A minibinder for a 4Fe-4S binding domain protein

The target was a 4Fe-4S binding domain protein from Erysipelotrichaceae.

Target sequence: MIFHIEFALYIFATEKHYVIINVFKKGGIRMPVKVNADTCIGCGACVGVCPVGALSMNADSKSECDEGTCIDCGSCISACPVEAISQ

Starting binder sequence: SPYDRELLEMIRMLLYEFRDSAEKAQRASPDRKMYIEYARDYMNAIKYLIRRAVERGLGDEVISILREVARRANKKVALVMFHLIRVTRRLQ

The two are predicted to dock like this:
Amino acid sequence: MIFHIEFALYIFATEKHYVIINVFKKGGIRMPVKVNADTCIGCGACVGVCPVGALSMNADSKSECDEGTCIDCGSCISACPVEAISQ
Amino acid sequence: SPYDRELLEMIRMLLYEFRDSAEKAQRASPDRKMYIEYARDYMNAIKYLIRRAVERGLGDEVISILREVARRANKKVALVMFHLIRVTRRLQ
């Protein structure tokens, strides 16, 4: 009930972005992915699945995450064959 | 229950908003950073509500919605939906 009424009113009355911040508190729920470089085998599967291009291969041929671009979706975790990526 | 239906409809709405923002974030545009921020905020709200829905025994209904959205999304967004299905199953 609480989420239905308050969320619906905020969606129609304000910008969607502002409503999401007010309801779920932006700063308390960020979970960007982290890559364990020692586990990473350099296959690039995570780069291929990322919907926003937050992952890239560095000079050591290891994946690394740009946390400012990451949307916390976790798709790369499922794609990693050696489980080098976590949240 | 009426609460359960409203919870599932909120998840569906947020998933489509996430899809729209994430697909727009894939485009080179001056607004790319804004769409990344929107998609991130939607994703974090979706994850919270999925946990609430699983606690209420609605995991199969959530999975059905995720499959629906995957069919109406591009490849990279569909892969996000499949990851969320895996997460939902683990929570059950």

All structures and changes in binding described here were predicted by a computational model, and none was observed experimentally.

The first variant was Lys47His, in the binder's second helix. Lys47 lay against target Cys73 and hydrogen-bonded to Gln87 and the backbone of Asp72. The change was predicted to weaken binding, and the starting sequence remained the working design. Histidine kept the Cys73 contact but made neither hydrogen bond, probably because it lacked lysine's reach and flexibility.

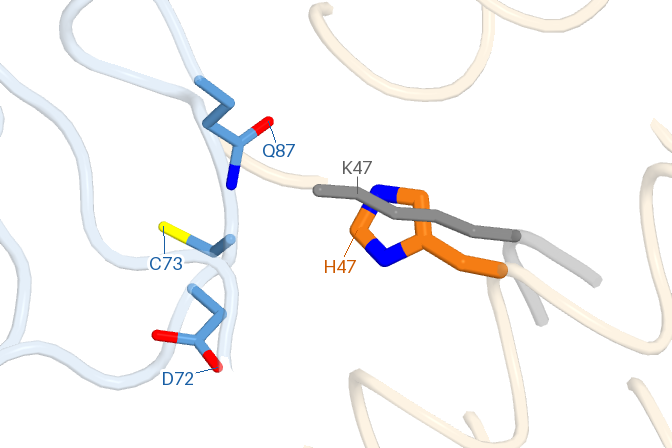
Lys47His beside target Asp72, Cys73 and Gln87, with the old side chain in gray, the new one in orange and target residues in blue. Throughout, dashed lines are the polar contacts of just the one model drawn; the discussion ignores those that don't recur across predictions.

Next came Glu17Asp + Ala22Val + Arg52Asn. In the first helix, Glu17 formed a salt bridge with target Lys16 and Ala22 grazed Pro51, while Arg52, in the second, had no lasting contact. Predicted affinity increased, and this became the working design. Asp17 gave up the salt bridge, Asn52 stayed clear of the target, and Val22 settled against Pro51. A better nonpolar fit to the proline ring was a plausible cause, although no change was tested alone.

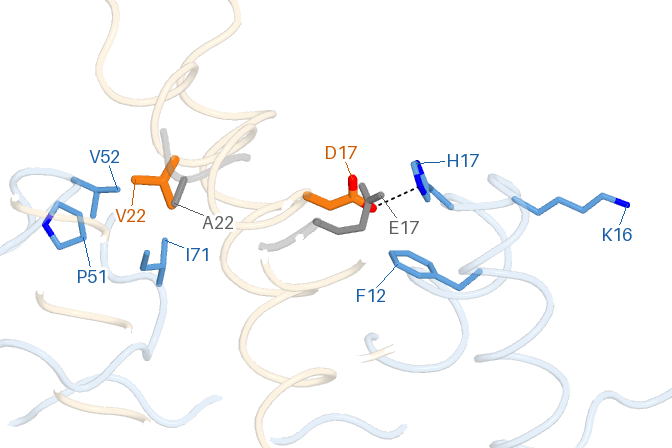
Glu17Asp and Ala22Val, with target residues including Lys16, His17 and Pro51.

Arg40Val + Leu49Phe + Arg86Leu altered the second and fourth helices. Arg40 lay along target Arg30, Ile71 and Asp72 and hydrogen-bonded to the backbone of Gly68 and Cys70. Leu49 had no regular partner, and Arg86 rested on target Ser78. The variant scored far below the working design and was discarded. The binder shifted, and Phe49 met target Ile5, Ala8, Ile20 and Phe24, but Leu86 only brushed Ser78. Valine's side chain cannot form hydrogen bonds, so losing the hold on the target backbone may have outweighed the new packing.

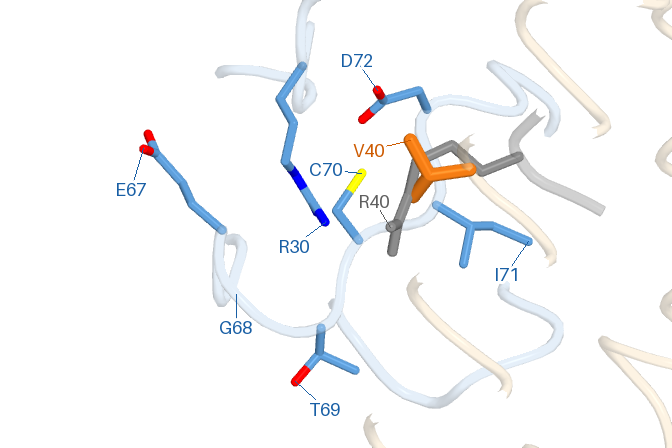
Arg40Val with target Arg30 and the loop from Glu67 to Asp72.

Asn44Gln lengthened a second-helix residue that lightly touched target Ile29 and Asp72. The change was predicted to be harmless, with no clear benefit, and was not kept. Glutamine reached toward more of the target, including Lys25 and Arg30, but its contacts were apparently too glancing to matter.

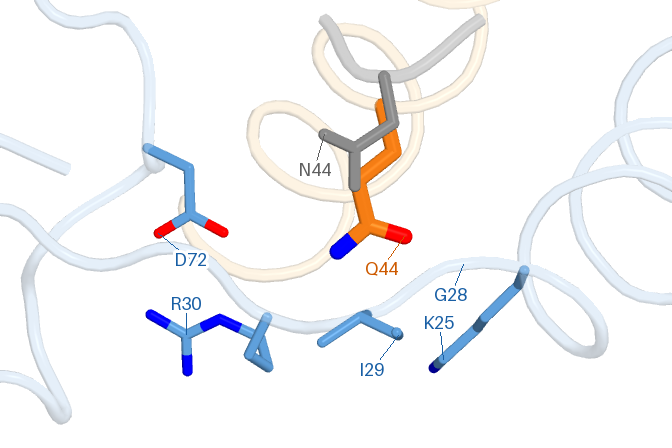
Asn44Gln near target Lys25, Gly28, Ile29, Arg30 and Asp72.

In Phe18Leu + Val22Ile + His83Tyr, the first two positions had rested on target Ile71 and Pro51, respectively. His83, in the fourth helix, lay over target Gly74, Ser75 and Ser78, hydrogen-bonding to the Gly74 backbone and to Ser78. By the model, the variant was much less likely to bind, and it was set aside. Leu18 lost Ile71, and Ile22 moved from Pro51 to Ile71. Tyr83 exchanged histidine's hydrogen bonds for one to target Gln87, which binder Lys47 no longer held. Any of these disruptions could have contributed.

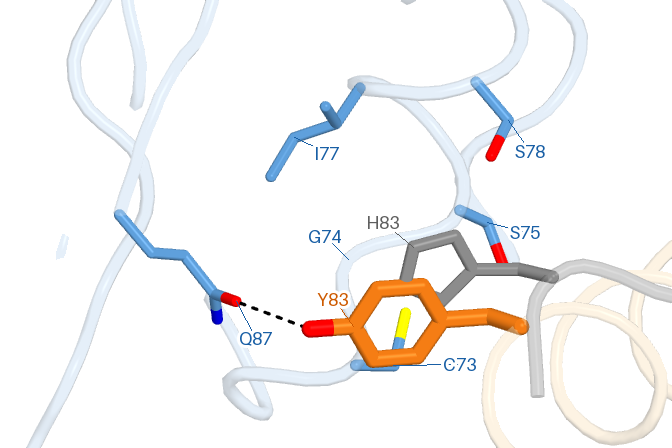
His83Tyr among target Cys73, Gly74, Ser75, Ser78 and Gln87.

Tyr3Phe removed a hydroxyl group near the start of the first helix, where the tyrosine leaned on target Glu6. Predicted affinity was about the same, and tyrosine stayed. Phenylalanine added contacts with target Ile5 and Leu9, which suggested that extra packing in this region was worth little.

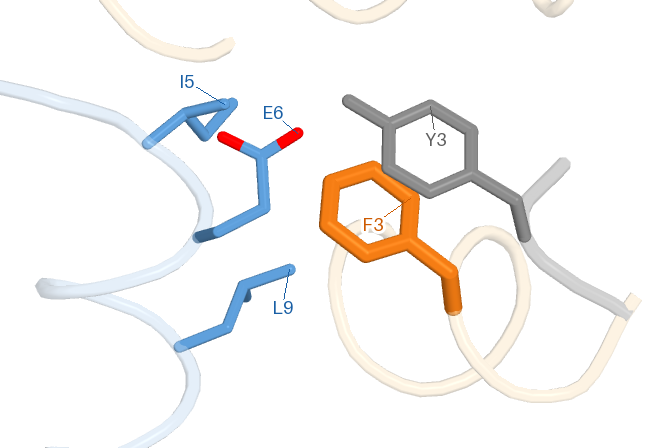
Tyr3Phe beside target Ile5, Glu6 and Leu9.

Glu6Asp + Leu14Tyr + Arg40His combined two first-helix positions that had no persistent contact in the working design with the arginine that held the backbone of target Gly68 and Cys70. The combination was predicted to be very harmful and was dropped. Asp6 and Tyr14 found no partners. His40 hydrogen-bonded to target Arg30 and Asp72 but released the backbone, and binder Lys47 again lost Gln87. Position 40 was the likeliest cause, implying that the new bonds were poor substitutes.

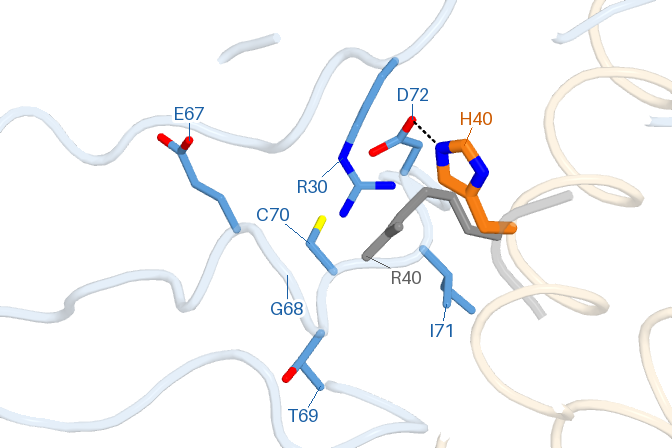
Arg40His with target Arg30, Gly68, Cys70, Ile71 and Asp72.

Glu6Ala removed a negative charge from the first helix, at a position with no stable hold on the target. The variant scored level with the working design and was not adopted. Alanine made no contact either, so the glutamate seemed dispensable.

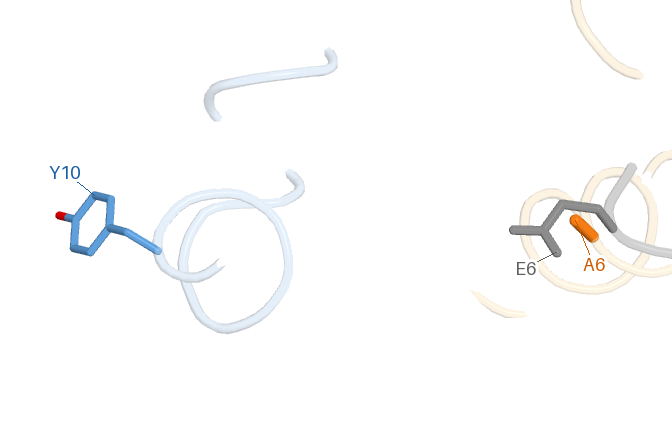
Glu6Ala with target Tyr10.

The following variant was Asp41Glu + Ala45Thr + Ser64Arg. In the second helix, Asp41 lay against target Ile21 and Lys25, and Ala45 against Phe24. Ser64, in the third helix, was off the interface. Predicted affinity decreased, so the working design stood. Glu41 kept Ile21 but lost Lys25, Thr45 scarcely met Phe24, and Arg64 remained unengaged. The larger side chains at 41 and 45 may have fitted this surface less well.

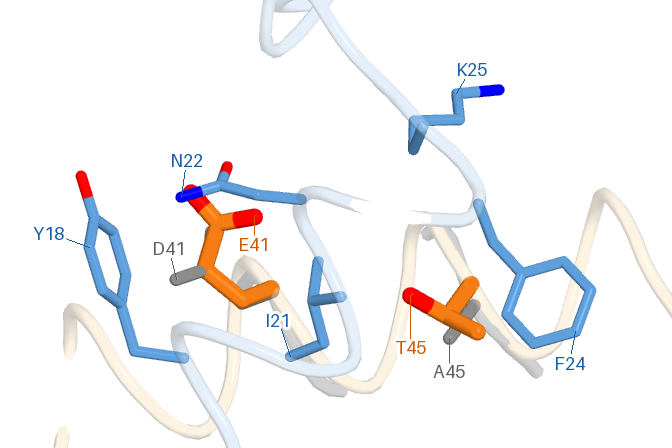
Asp41Glu and Ala45Thr near target Ile21, Phe24 and Lys25.

Met10Leu + Val80Tyr + Arg86Gln involved the first and fourth helices. Met10 touched target Leu9 and Tyr10, Val80 sat against Pro51 and Cys73, and Arg86 against Ser78. The model rated this variant far less likely to bind, and it went no further. It could not be placed reliably on the target, so no new contacts could be read. Crowding from a tyrosine in valine's space was one possible explanation.

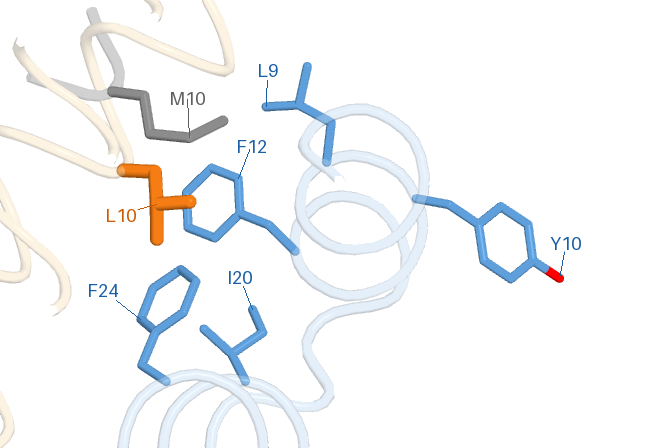
Met10Leu with target residues including Leu9, Tyr10 and Phe12.

Glu6His + Phe18Val + His83Thr changed the unengaged Glu6, the ring that covered target Ile71, and the histidine bonded to target Gly74 and Ser78. These changes were predicted to weaken binding greatly and were rejected. His6 reached target Leu9, but Val18 lost Ile71. Thr83 hydrogen-bonded to Ser75 in place of histidine's partners, and binder Arg86 left Ser78. Because positions 18 and 83 had again changed together, their shares of the loss could not be separated.

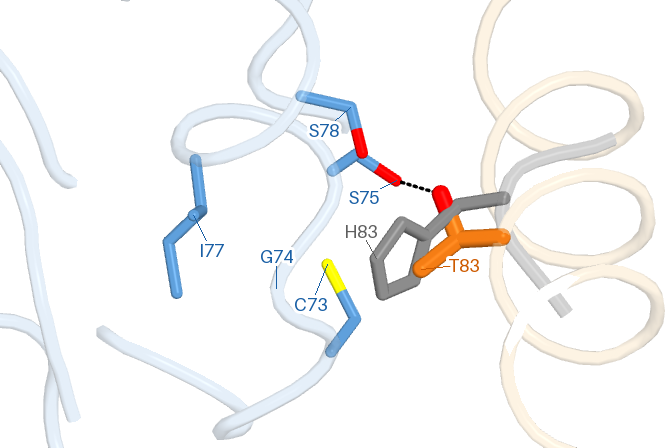
His83Thr beside target Gly74, Ser75 and Ser78.

Asp17Tyr put an aromatic ring where the aspartate just brushed target His17. Predicted binding hardly moved, and aspartate was retained. Tyrosine found no consistent partner, suggesting that position 17 contributed little to the interface.

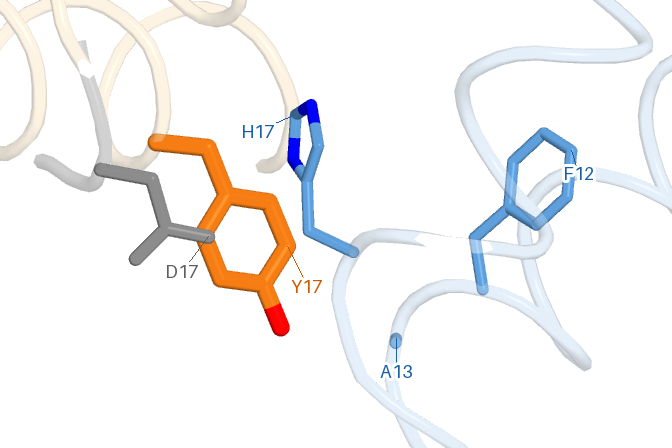
Asp17Tyr near target Phe12, Ala13 and His17.

Ala25Leu enlarged a first-helix residue that made only faint contact with target Val52. Predicted affinity fell sharply, and alanine stayed. Leucine did press against Val52, but binder Val22 lost its contact with Pro51. The added bulk probably held the helix away from this target loop, so that a new hydrophobic contact came at the expense of the existing fit.

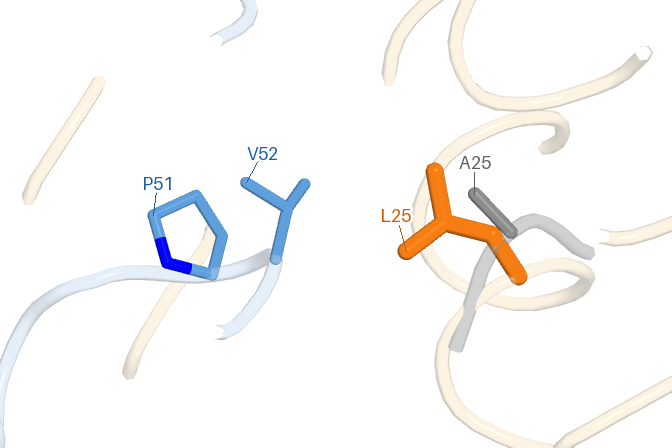
Ala25Leu beside target Pro51 and Val52.

Asn44Ser shortened the residue that skimmed target Ile29 and Asp72. The change was predicted to strengthen binding and entered the working design. Serine touched Gly28 and Ile29 only lightly, so the contacts did not explain the gain. A small side chain may have been easier to accommodate, although the longer glutamine had carried no evident penalty.

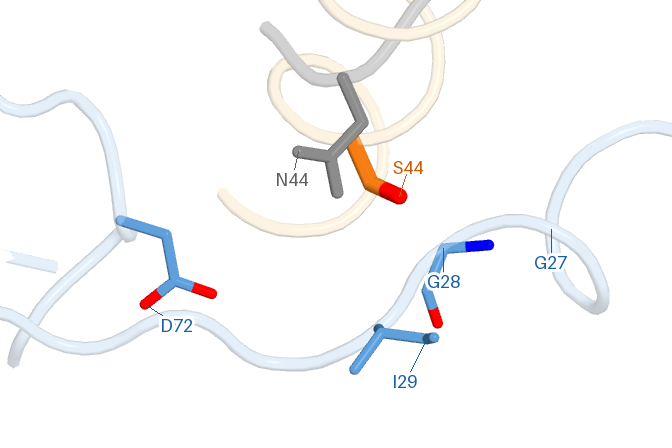
Asn44Ser near target Gly27, Gly28, Ile29 and Asp72.

Ala39Asp + Arg40Gln + Asp41Trp replaced consecutive residues of the second helix. Ala39 sat on target Ile71, Arg40 held the Gly68 and Cys70 backbone, and Asp41 touched Ile21 and now formed a salt bridge with Lys25. The variant scored far below the working design and was abandoned. The binder shifted, Trp41 traded the salt bridge for contact with target Phe24, and Asp39 placed a charge against nonpolar Ile71, a likely penalty. Gln40 preserved the backbone hydrogen bonds, so those bonds were evidently not sufficient in this setting.

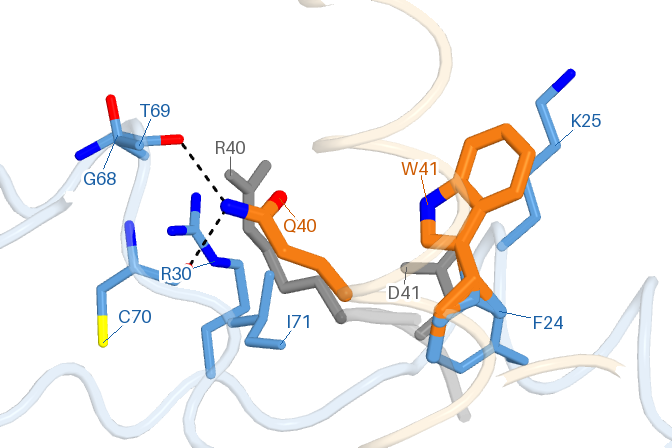
Arg40Gln and Asp41Trp with target Phe24, Lys25, Gly68, Cys70 and Ile71.

In Asp17Tyr + Arg40Asp + Lys76Ile, the affected residues were Asp17, by then hydrogen-bonded to target His17, Arg40 on the Gly68 and Cys70 backbone, and Lys76, which lay across target Val49 and Pro51 from the fourth helix. The set was predicted to be severely harmful and was not kept. The model found no dependable arrangement for the complex. Since Asp17Tyr had earlier been neutral alone, suspicion fell on the other changes. Aspartate at 40 could not donate hydrogen bonds to backbone carbonyls and might have been repelled by target Asp72.

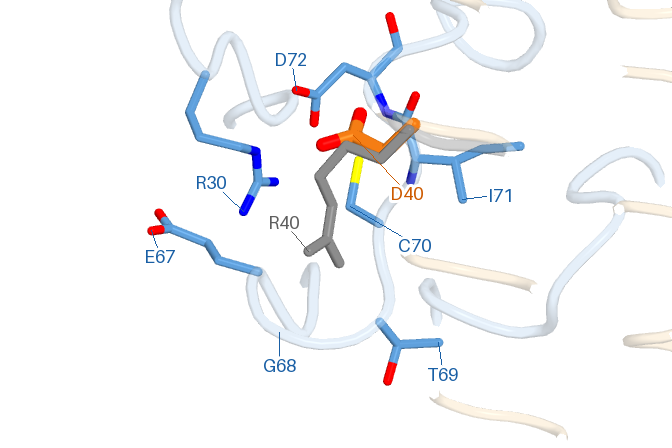
Arg40Asp laid onto the earlier design's pose, with target Arg30 and Glu67 through Asp72.

Asp17Glu + Lys24Leu + Tyr38Leu changed the aspartate bonded to target His17, along with residues in the first and second helices that had no regular target contact. Predicted affinity increased, and the variant became the working design. None of the new side chains engaged the target consistently, but binder Ile36 gained contacts with Val52 and Ile71. The benefit may have been indirect, perhaps through the way the helices sat together, and could not be assigned to one change.

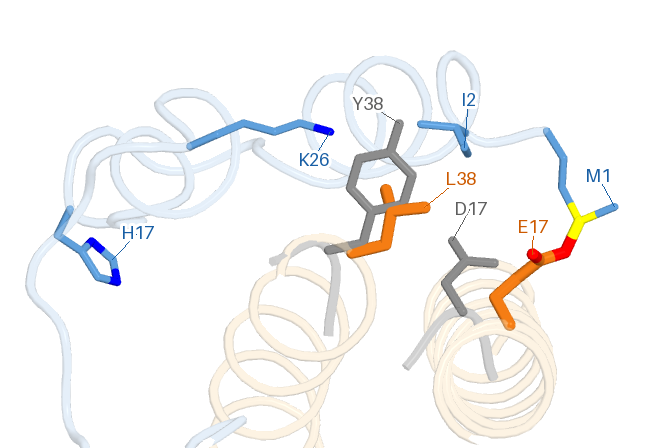
Asp17Glu and Tyr38Leu with target Met1, Ile2, His17 and Lys26.

That variant was the best overall. It was predicted to bind far more strongly than the starting design, and its interface was modelled with confidence. It carried Ala22Val + Lys24Leu + Tyr38Leu + Asn44Ser + Arg52Asn, with position 17 back at its original glutamate.

Final binder sequence: SPYDRELLEMIRMLLYEFRDSVELAQRASPDRKMYIELARDYMSAIKYLIRNAVERGLGDEVISILREVARRANKKVALVMFHLIRVTRRLQ

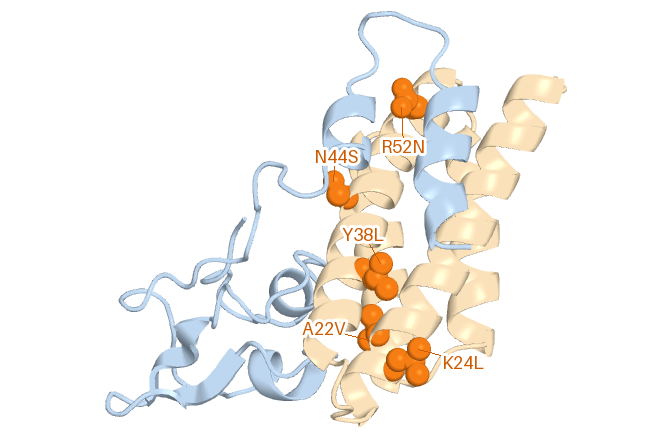
The final complex, with the target in pale blue, the binder in pale orange and side chains that differ from the start as orange spheres.

The predictions favored a close nonpolar fit around target Val49, Pro51, Val52, Ile71 and Cys73. On the binder, this came from an aromatic ring at 18, compact side chains at 22, 39 and 80, and Ile36, Met43, Leu79 and the aliphatic stem of Lys76. Position 25 was better left as alanine, and serine was preferred at 44.

They also favored polar side chains able to reach the target's backbone. Arg40 bonded to Gly68 and Cys70, despite the like charge of nearby Arg30. Lys47 bridged Asp72 and Gln87, and His83 held Gly74 and Ser78, supported by Arg86. Every variant that replaced Arg40, Lys47 or His83 scored lower, though only Lys47 was tested alone. Binder Gln26 and Arg32, never varied, bonded to the backbone of Pro51 and Val52.

Binder positions 3, 6 and 17 tolerated change, and added contacts with the target's N-terminal region brought no clear predicted benefit. The model argued against extra bulk at 25 and a shorter side chain at 47 and, less directly, against a large ring at 80, a smaller residue at 18, or negative charge at 39 or 40.